# Side-chain substitutions in a minibinder against a Haloarchaeobius protein

The target was a predicted transcriptional regulator from Haloarchaeobius, or possibly one domain of it.

Target sequence: MASQRDADGEPFRVRLESADEFYQRIDGGTADALSVRSEAELARLFAPANVRLLRELGSDEPTTVADLAGVLDRDEDEIADALNVLERFGLVRVDPDENGRVERAAVRYDSVEISIPLE

Starting binder sequence: SDFWEEYKSLKSDESVNKLLAPILLEASARMIDGESVESIKSLAKEGYDIIEDAEKKGYKVKKIIRELVEKQLDLN

Co-folded model of the target and the binder:
Amino acid sequence: MASQRDADGEPFRVRLESADEFYQRIDGGTADALSVRSEAELARLFAPANVRLLRELGSDEPTTVADLAGVLDRDEDEIADALNVLERFGLVRVDPDENGRVERAAVRYDSVEISIPLE
Amino acid sequence: SDFWEEYKSLKSDESVNKLLAPILLEASARMIDGESVESIKSLAKEGYDIIEDAEKKGYKVKKIIRELVEKQLDLN
Repeated sequence: MASQRDADGEPFRVRLESADEFYQRIDGGTADALSVRSEAELARLFAPANVRLLRELGSDEPTTVADLAGVLDRDEDEIADALNVLERFGLVRVDPDENGRVERAAVRYDSVEISIPLE
Repeated sequence: SDFWEEYKSLKSDESVNKLLAPILLEASARMIDGESVESIKSLAKEGYDIIEDAEKKGYKVKKIIRELVEKQLDLN
């Protein structure tokens, strides 16, 4: 489950875990974290470009893709694609333009918390 | 797909619920990789069909697993 409920002050939680570990966790009643099954997937979701993008976004005032492109020196289409991926997990909200393309976005959480068990 | 064939051999609530976990994680991986909505929903639909068939046969599927599958199926 993508971390669901935009609970005030709660982080977006992510956990590096296998399918068996995920099942054990939800079987134990704890379902409020996104499960990512591999280090490569975790690194793709939270690659430096995505982390920089998230840190430029505001929670109250949506930021335009054009402004993000200027600040981050990135292509608008690349930013829009990244925002769509992040929106799929509920980490951002997006506002489309009249053509359905992402025009603005804002974060839904104040922070991201990543758990990598070492035991 | 291979998930449906594996499901057909399962005989317990636990085994059915355990099978759905890798389906959910594969769908999340497709989301992370930026695959099409159709690709992601196609996999979620398979999980949903397994849930529906299992419940029709009297198995109990955990509420949270159903909710997660439905969320992926409703992806926009």

All structures and binding outcomes described here came from computed models, not from measurements.

## The middle of the binder's second helix

The first mutant carried L25A, replacing a leucine in the binder's second helix that lay against target A19, F22, S35 and R37. The substitution was predicted to strongly disfavor complex formation. Alanine only grazed target A19 and R37, which suggested that the longer hydrophobic side chain was needed to fill this site.

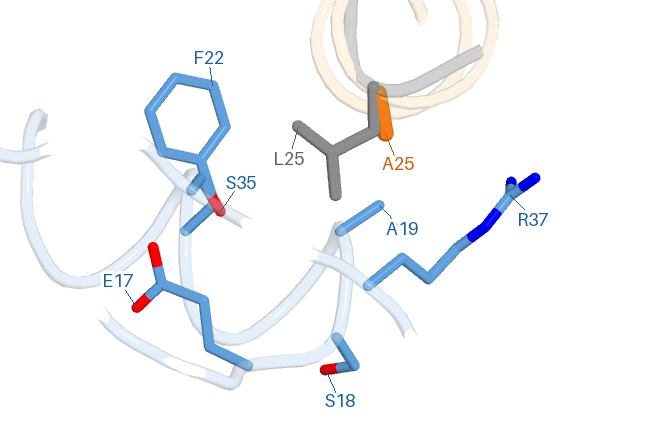
L25A beside target A19, F22, S35 and R37, with the old side chain in gray, the new one in orange and target residues in blue. Each close-up shows one of several predicted models, with close polar atoms joined by dashes; the text follows the consensus of the predictions, so the two can differ.

L25E exchanged the same leucine for an acidic residue. Predicted binding became far weaker, and the model could not place the binder reliably. Although target R37 offered a positive charge nearby, burying a carboxylate against target A19 and F22 was probably too costly.

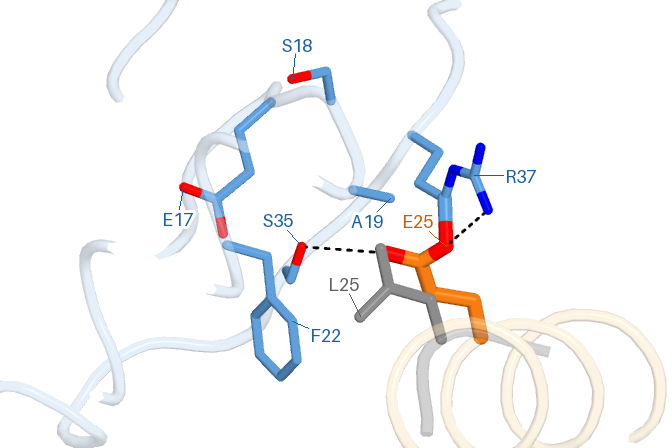
L25E with target A19, F22, S35 and R37.

S28N altered a serine one turn along the helix that barely reached target L34, S35 and F89. Compared with the template, the best design so far and at this point the starting sequence, the mutant ranked higher for predicted binding. Asparagine rested on target L34 and hydrogen-bonded to the backbone of target S35. Its longer polar side chain apparently spanned a gap that serine could not, and S28N became part of the template.

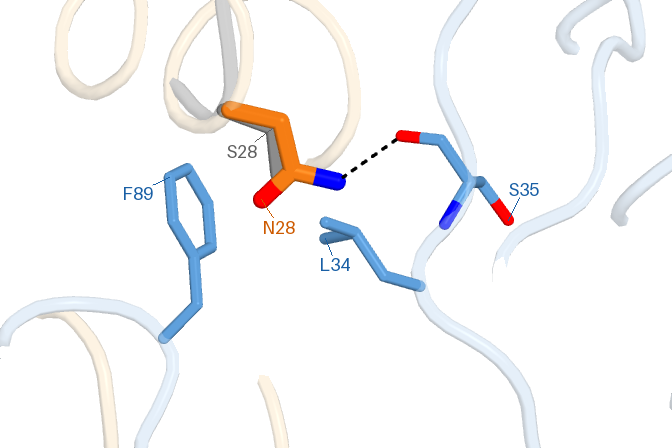
S28N with target L34, S35 and F89.

## Around target F22, I26 and R88

A21S/I64Q/L75A changed an alanine in the second helix that touched target A19 and F22, an isoleucine in the fourth helix that touched target I26, and a loop leucine that lay on target R88. According to the model, the combination probably lowered affinity. Serine and glutamine kept their predecessors' partners, while binder A75 made no lasting contact. Either polar groups on nonpolar surfaces or the lost packing on target R88 could have been responsible.

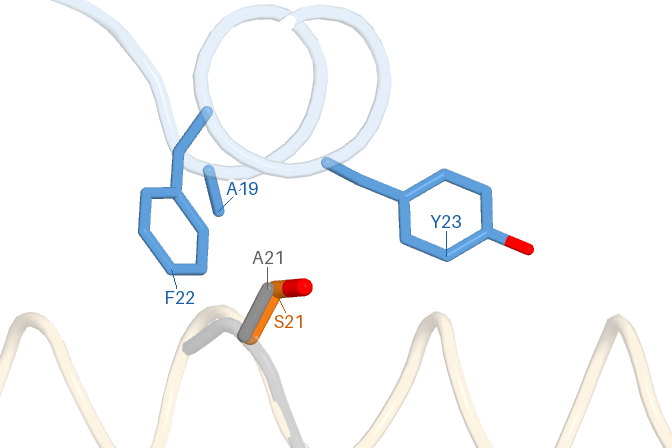
A21S with target A19, F22 and Y23.

L24A shortened a second-helix leucine that rested on target F22. Judged against the template, it conferred diminished binding in the prediction. Alanine had no stable target contact, binder N28 lost its hydrogen bond, and binder A21 and I65 parted from target A19 and Y23, respectively. Binder K62 gained target I26, but binder D33 approached the like charge of target E41. The leucine therefore seemed to help seat the whole helix.

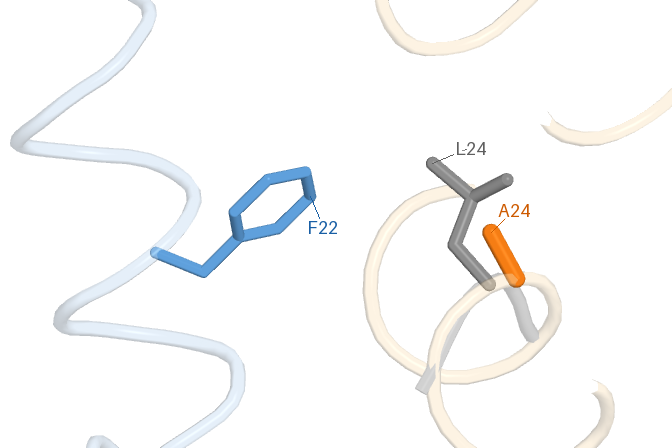
L24A with target F22.

## The end of the second helix and its neighbors

D33A removed an aspartate that formed a salt bridge with target R44. It left predicted binding essentially unchanged, and the template was retained. The backbone of binder A33 hydrogen-bonded to target R44, so the salt bridge was apparently either replaceable or of little net value.

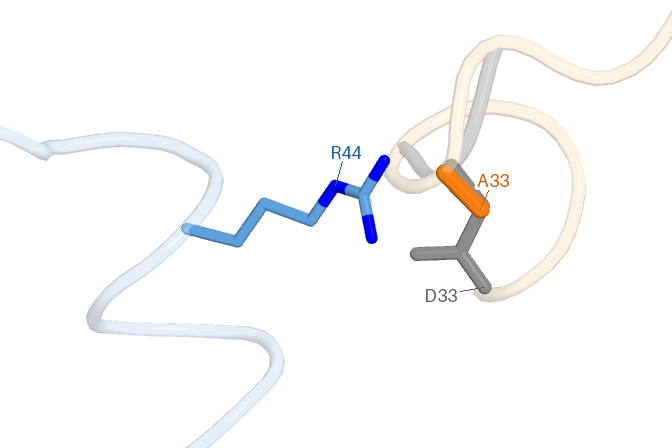
D33A with target R44.

N28P/I32L/L75Q replaced the asparagine bonded to target S35, an isoleucine nestled among target V36, E41, L45 and F89, and the leucine on target R88. In the model, this combination strongly disfavored complex formation. Proline touched target F89 but lacked the hydrogen bond, leucine traded target V36 for R44, and glutamine only brushed target R88. Binder K62 and L68 also lost packing on target D27 and F22, respectively. Proline may have strained the helix, although this mutant could not separate the effects.

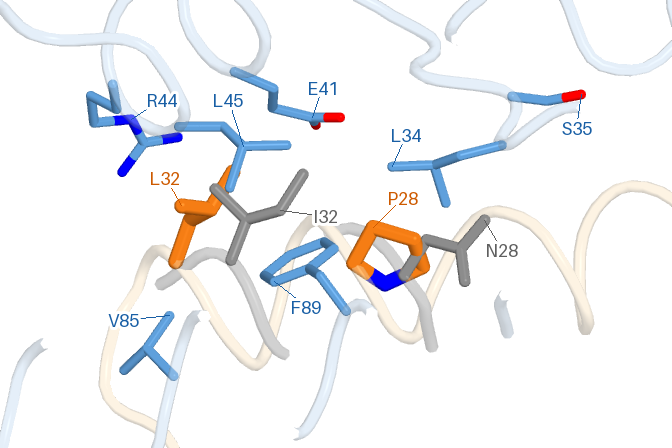
I32L and N28P with target L34, S35, E41, R44, L45 and F89.

D33N turned the aspartate paired with target R44 into its neutral amide. Binding was expected to be about the same as the template's. Asparagine lay against the arginine without a salt bridge, and binder L68 lost contact with target F22. Together with D33A, this implied that position 33 did not need a charge.

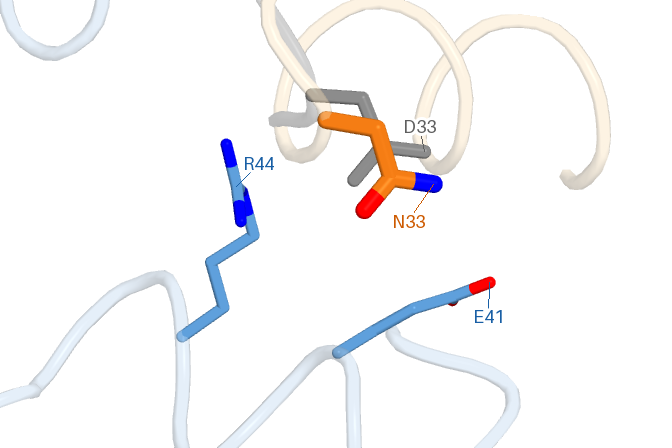
D33N with target E41 and R44.

I32M put an unbranched side chain in place of the isoleucine among target V36, E41, L45 and F89. The mutant ranked below the template for predicted binding. Methionine kept target E41 and F89 and reached L34, but gave up V36 and L45. New packing by binder N28 and D33 accompanied the loss of the N28 hydrogen bond and of some packing by binder A21 and L25. A differently shaped side chain here probably shifted the helix.

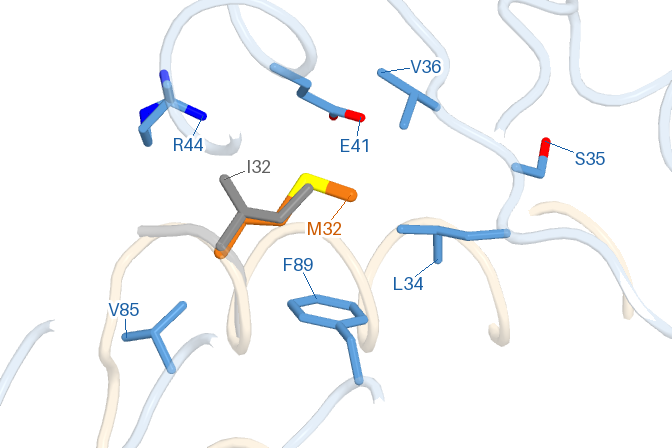
I32M with target L34, V36, E41 and F89.

L25I/N28F/M31F altered the leucine beside target F22, the asparagine bonded to target S35, and a methionine lying on target R88 and F89. The model indicated a large drop in affinity and gave no dependable arrangement of the complex. Two new aromatic rings and a reshaped residue 25 may have crowded the helix face, but no contacts were available to test that idea.

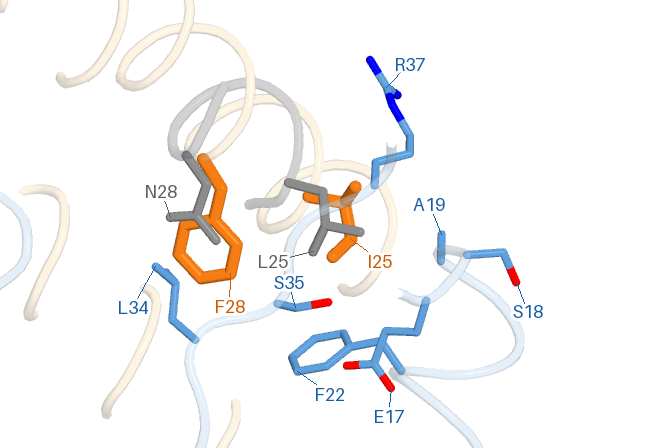
L25I and N28F with target A19, F22, L34, S35 and R37.

## The target helix bearing F22 and Y23

K62Y replaced a loop lysine that packed against target Y23 and D27 and formed a salt bridge with the latter. Relative to the template, it conferred no appreciable change in predicted binding and was not kept. Tyrosine covered target Y23, I26 and D27 and hydrogen-bonded to D27, while binder I65 lost target Y23. These gains and losses seemed to cancel.

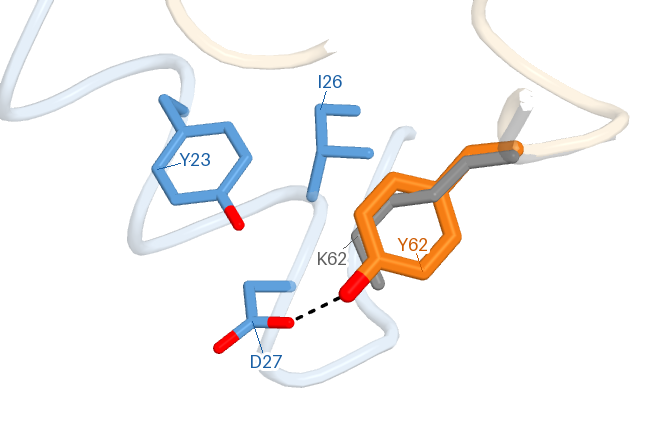
K62Y with target Y23, I26 and D27.

P22F/L25A/K62R changed a second-helix proline touching target A19, the leucine among target A19, F22, S35 and R37, and the lysine paired with target D27. The substitutions greatly weakened modelled binding. The new phenylalanine still met target A19 and the arginine kept the salt bridge, but binder A25 packed only on target R37. Binder E14 gained target Y23, and binder A21 lost target A19. Since L25A alone had been very damaging in the starting design, it was the likeliest cause.

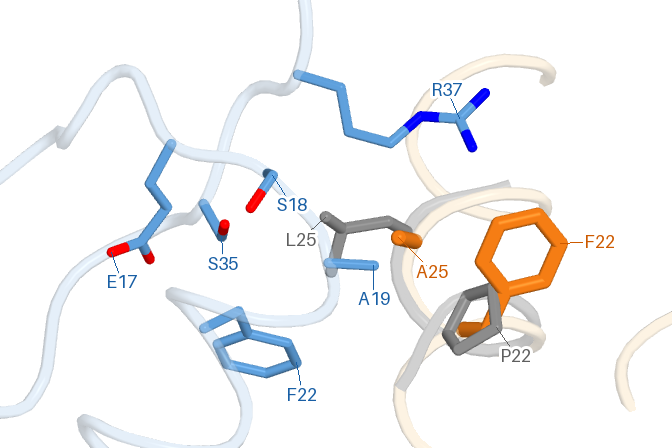
L25A and P22F with target A19, F22, S35 and R37.

## Helix 2 from target E41 to F22

I32L, now on its own, moved the branch point of the side chain that sat among target V36, E41, L45 and F89. It was predicted to strongly disfavor complex formation. Leucine kept these partners except V36, while binder N28 gained target F89 and binder A21 lost target A19. Such modest changes did not fully explain the size of the effect. As with methionine, the site seemed to prefer isoleucine's β-branched shape, and I32L could by itself have accounted for the outcome of N28P/I32L/L75Q.

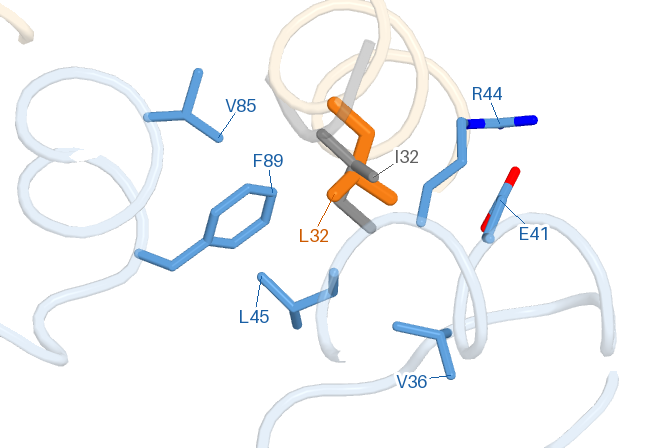
I32L with target V36, E41, L45 and F89.

A29S added a hydroxyl to a second-helix alanine that scarcely touched target R37 and E41. Predicted binding was about the same, so the template stood. Serine hydrogen-bonded to both target residues, but bonds to charged groups that water can already satisfy probably brought little net gain.

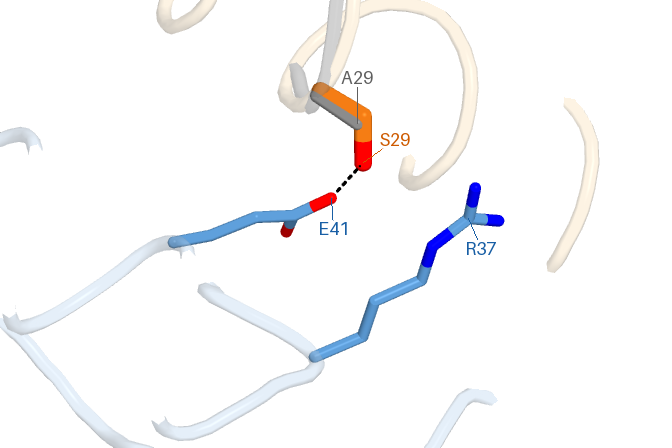
A29S with target R37 and E41.

L24F enlarged the leucine resting on target F22. Set against the template, this mutant ranked lower for predicted binding. The ring still touched target F22, and binder E14 and I64 gained contacts with target Y23 and T30, respectively. As with L24A, however, binder A21 left target A19 and binder N28 lost its hydrogen bond. Both a smaller and a larger residue thus appeared to disturb the seating of the helix.

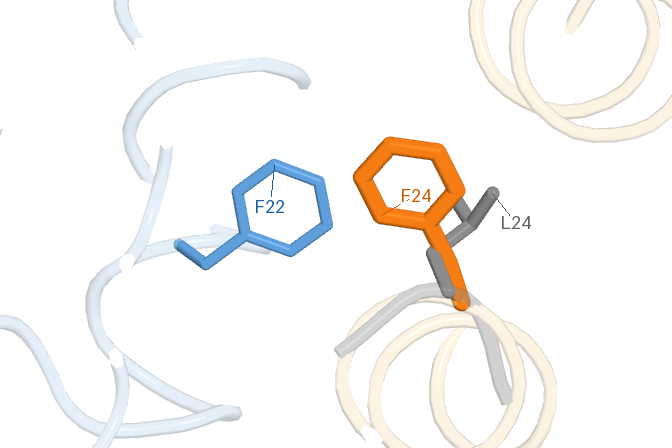
L24F with target F22.

## Positions across the binding face

A21V/M31I/D33A changed the alanine on target A19 and F22, the methionine on target R88 and F89, and the aspartate paired with target R44. By the model's estimate, the combination boosted affinity, and it became the new template. Valine extended its packing to target Y23, isoleucine kept methionine's partners, and the backbones of binder I32 and A33 hydrogen-bonded to target R44. Binder E14 and N28 gained target Y23 and F89, respectively, whereas binder P22, L24 and I32 lost target A19, F22 and V36, in that order. D33A alone had been neutral, so closer hydrophobic packing at position 21, 31 or both was a plausible explanation, though neither substitution was tested separately.

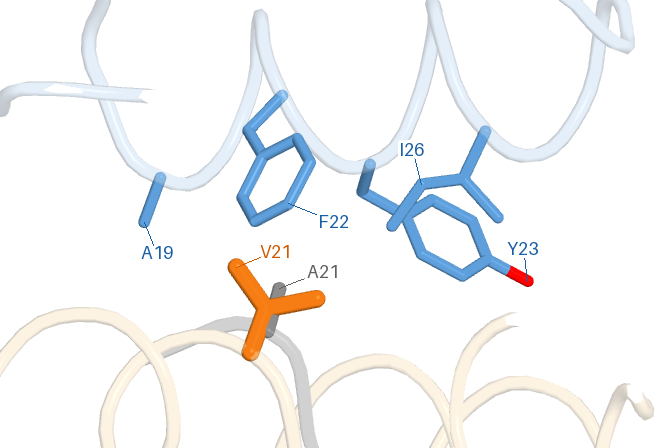
A21V with target A19, F22, Y23 and I26.

E14D/L25F/I40T replaced a glutamate lying on target Y23, the leucine beside target F22, and a third-helix isoleucine that skimmed target R88. Compared with the new template, the mutant showed diminished computed binding. Aspartate and threonine hydrogen-bonded to target Y23 and R88, respectively, and phenylalanine added target S18 to leucine's partners. Yet binder N28 lost its hydrogen bond, and binder K62 lost packing on target D27. The larger ring may have displaced the helix, but its effect was not isolated.

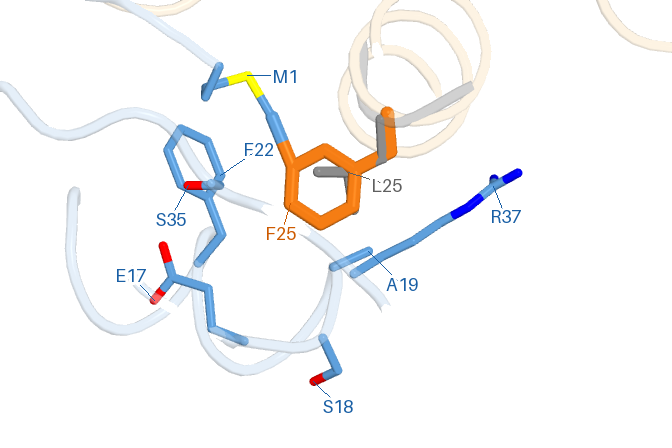
L25F with target S18, A19, F22, S35 and R37.

K18R/E35D/I64M altered a second-helix lysine on target Y23, a loop glutamate at the fringe of target R88, and the isoleucine on target I26 and A31. The substitutions left predicted binding roughly unchanged and were not carried forward. Each new residue kept the earlier contacts, and arginine added a salt bridge to target D20. These positions seemed to tolerate conservative exchanges, although opposing effects could have cancelled.

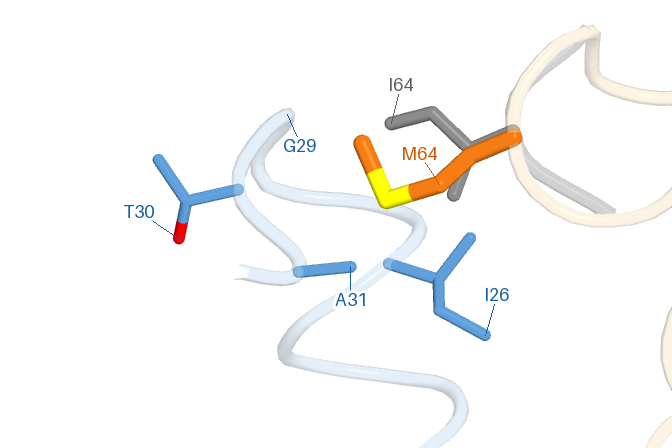
I64M with target I26 and A31.

## The complex as a whole

The best design overall carried A21V/S28N/M31I/D33A. It ranked above the starting design for predicted binding, and its interface was modelled with confidence.

Final binder sequence: SDFWEEYKSLKSDESVNKLLVPILLEANARIIAGESVESIKSLAKEGYDIIEDAEKKGYKVKKIIRELVEKQLDLN

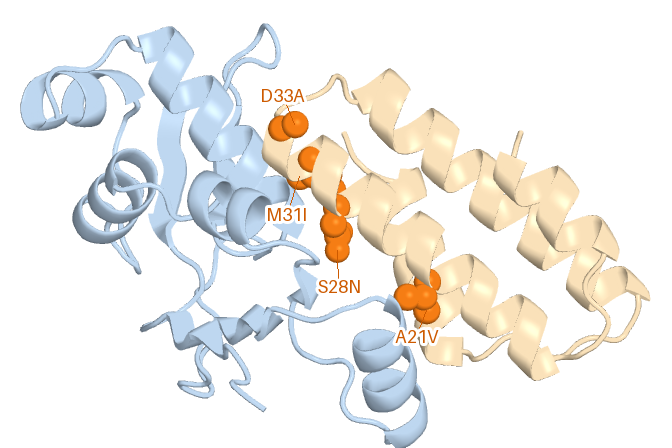
The whole final complex, with the target in pale blue, the binder in pale orange and side chains that differ from the start as orange spheres.

The predictions favored a closely fitted, largely hydrophobic face on the binder's second helix. Its main anchors were binder L25, among target A19, F22, S35 and R37, and binder I32, against target E41, R44, L45 and F89. Between them, binder N28 supplied a polar side chain able to reach the backbone of target S35. Leucine was preferred at binder position 24, perhaps for positioning the helix. Binder V21, on target A19, F22 and Y23, and binder I31, on target R88 and F89, were favored as part of a combination.

The margins were more permissive in the models. Binder position 29 accepted alanine or serine, position 33 needed no charge, and position 62 took lysine or tyrosine. Extra hydrogen bonds and salt bridges at these edges brought no evident reward. The predictions argued against shrinking or charging binder residue 25, replacing I32 even with leucine or methionine, resizing residue 24, and making changes that pulled N28 away from the target backbone.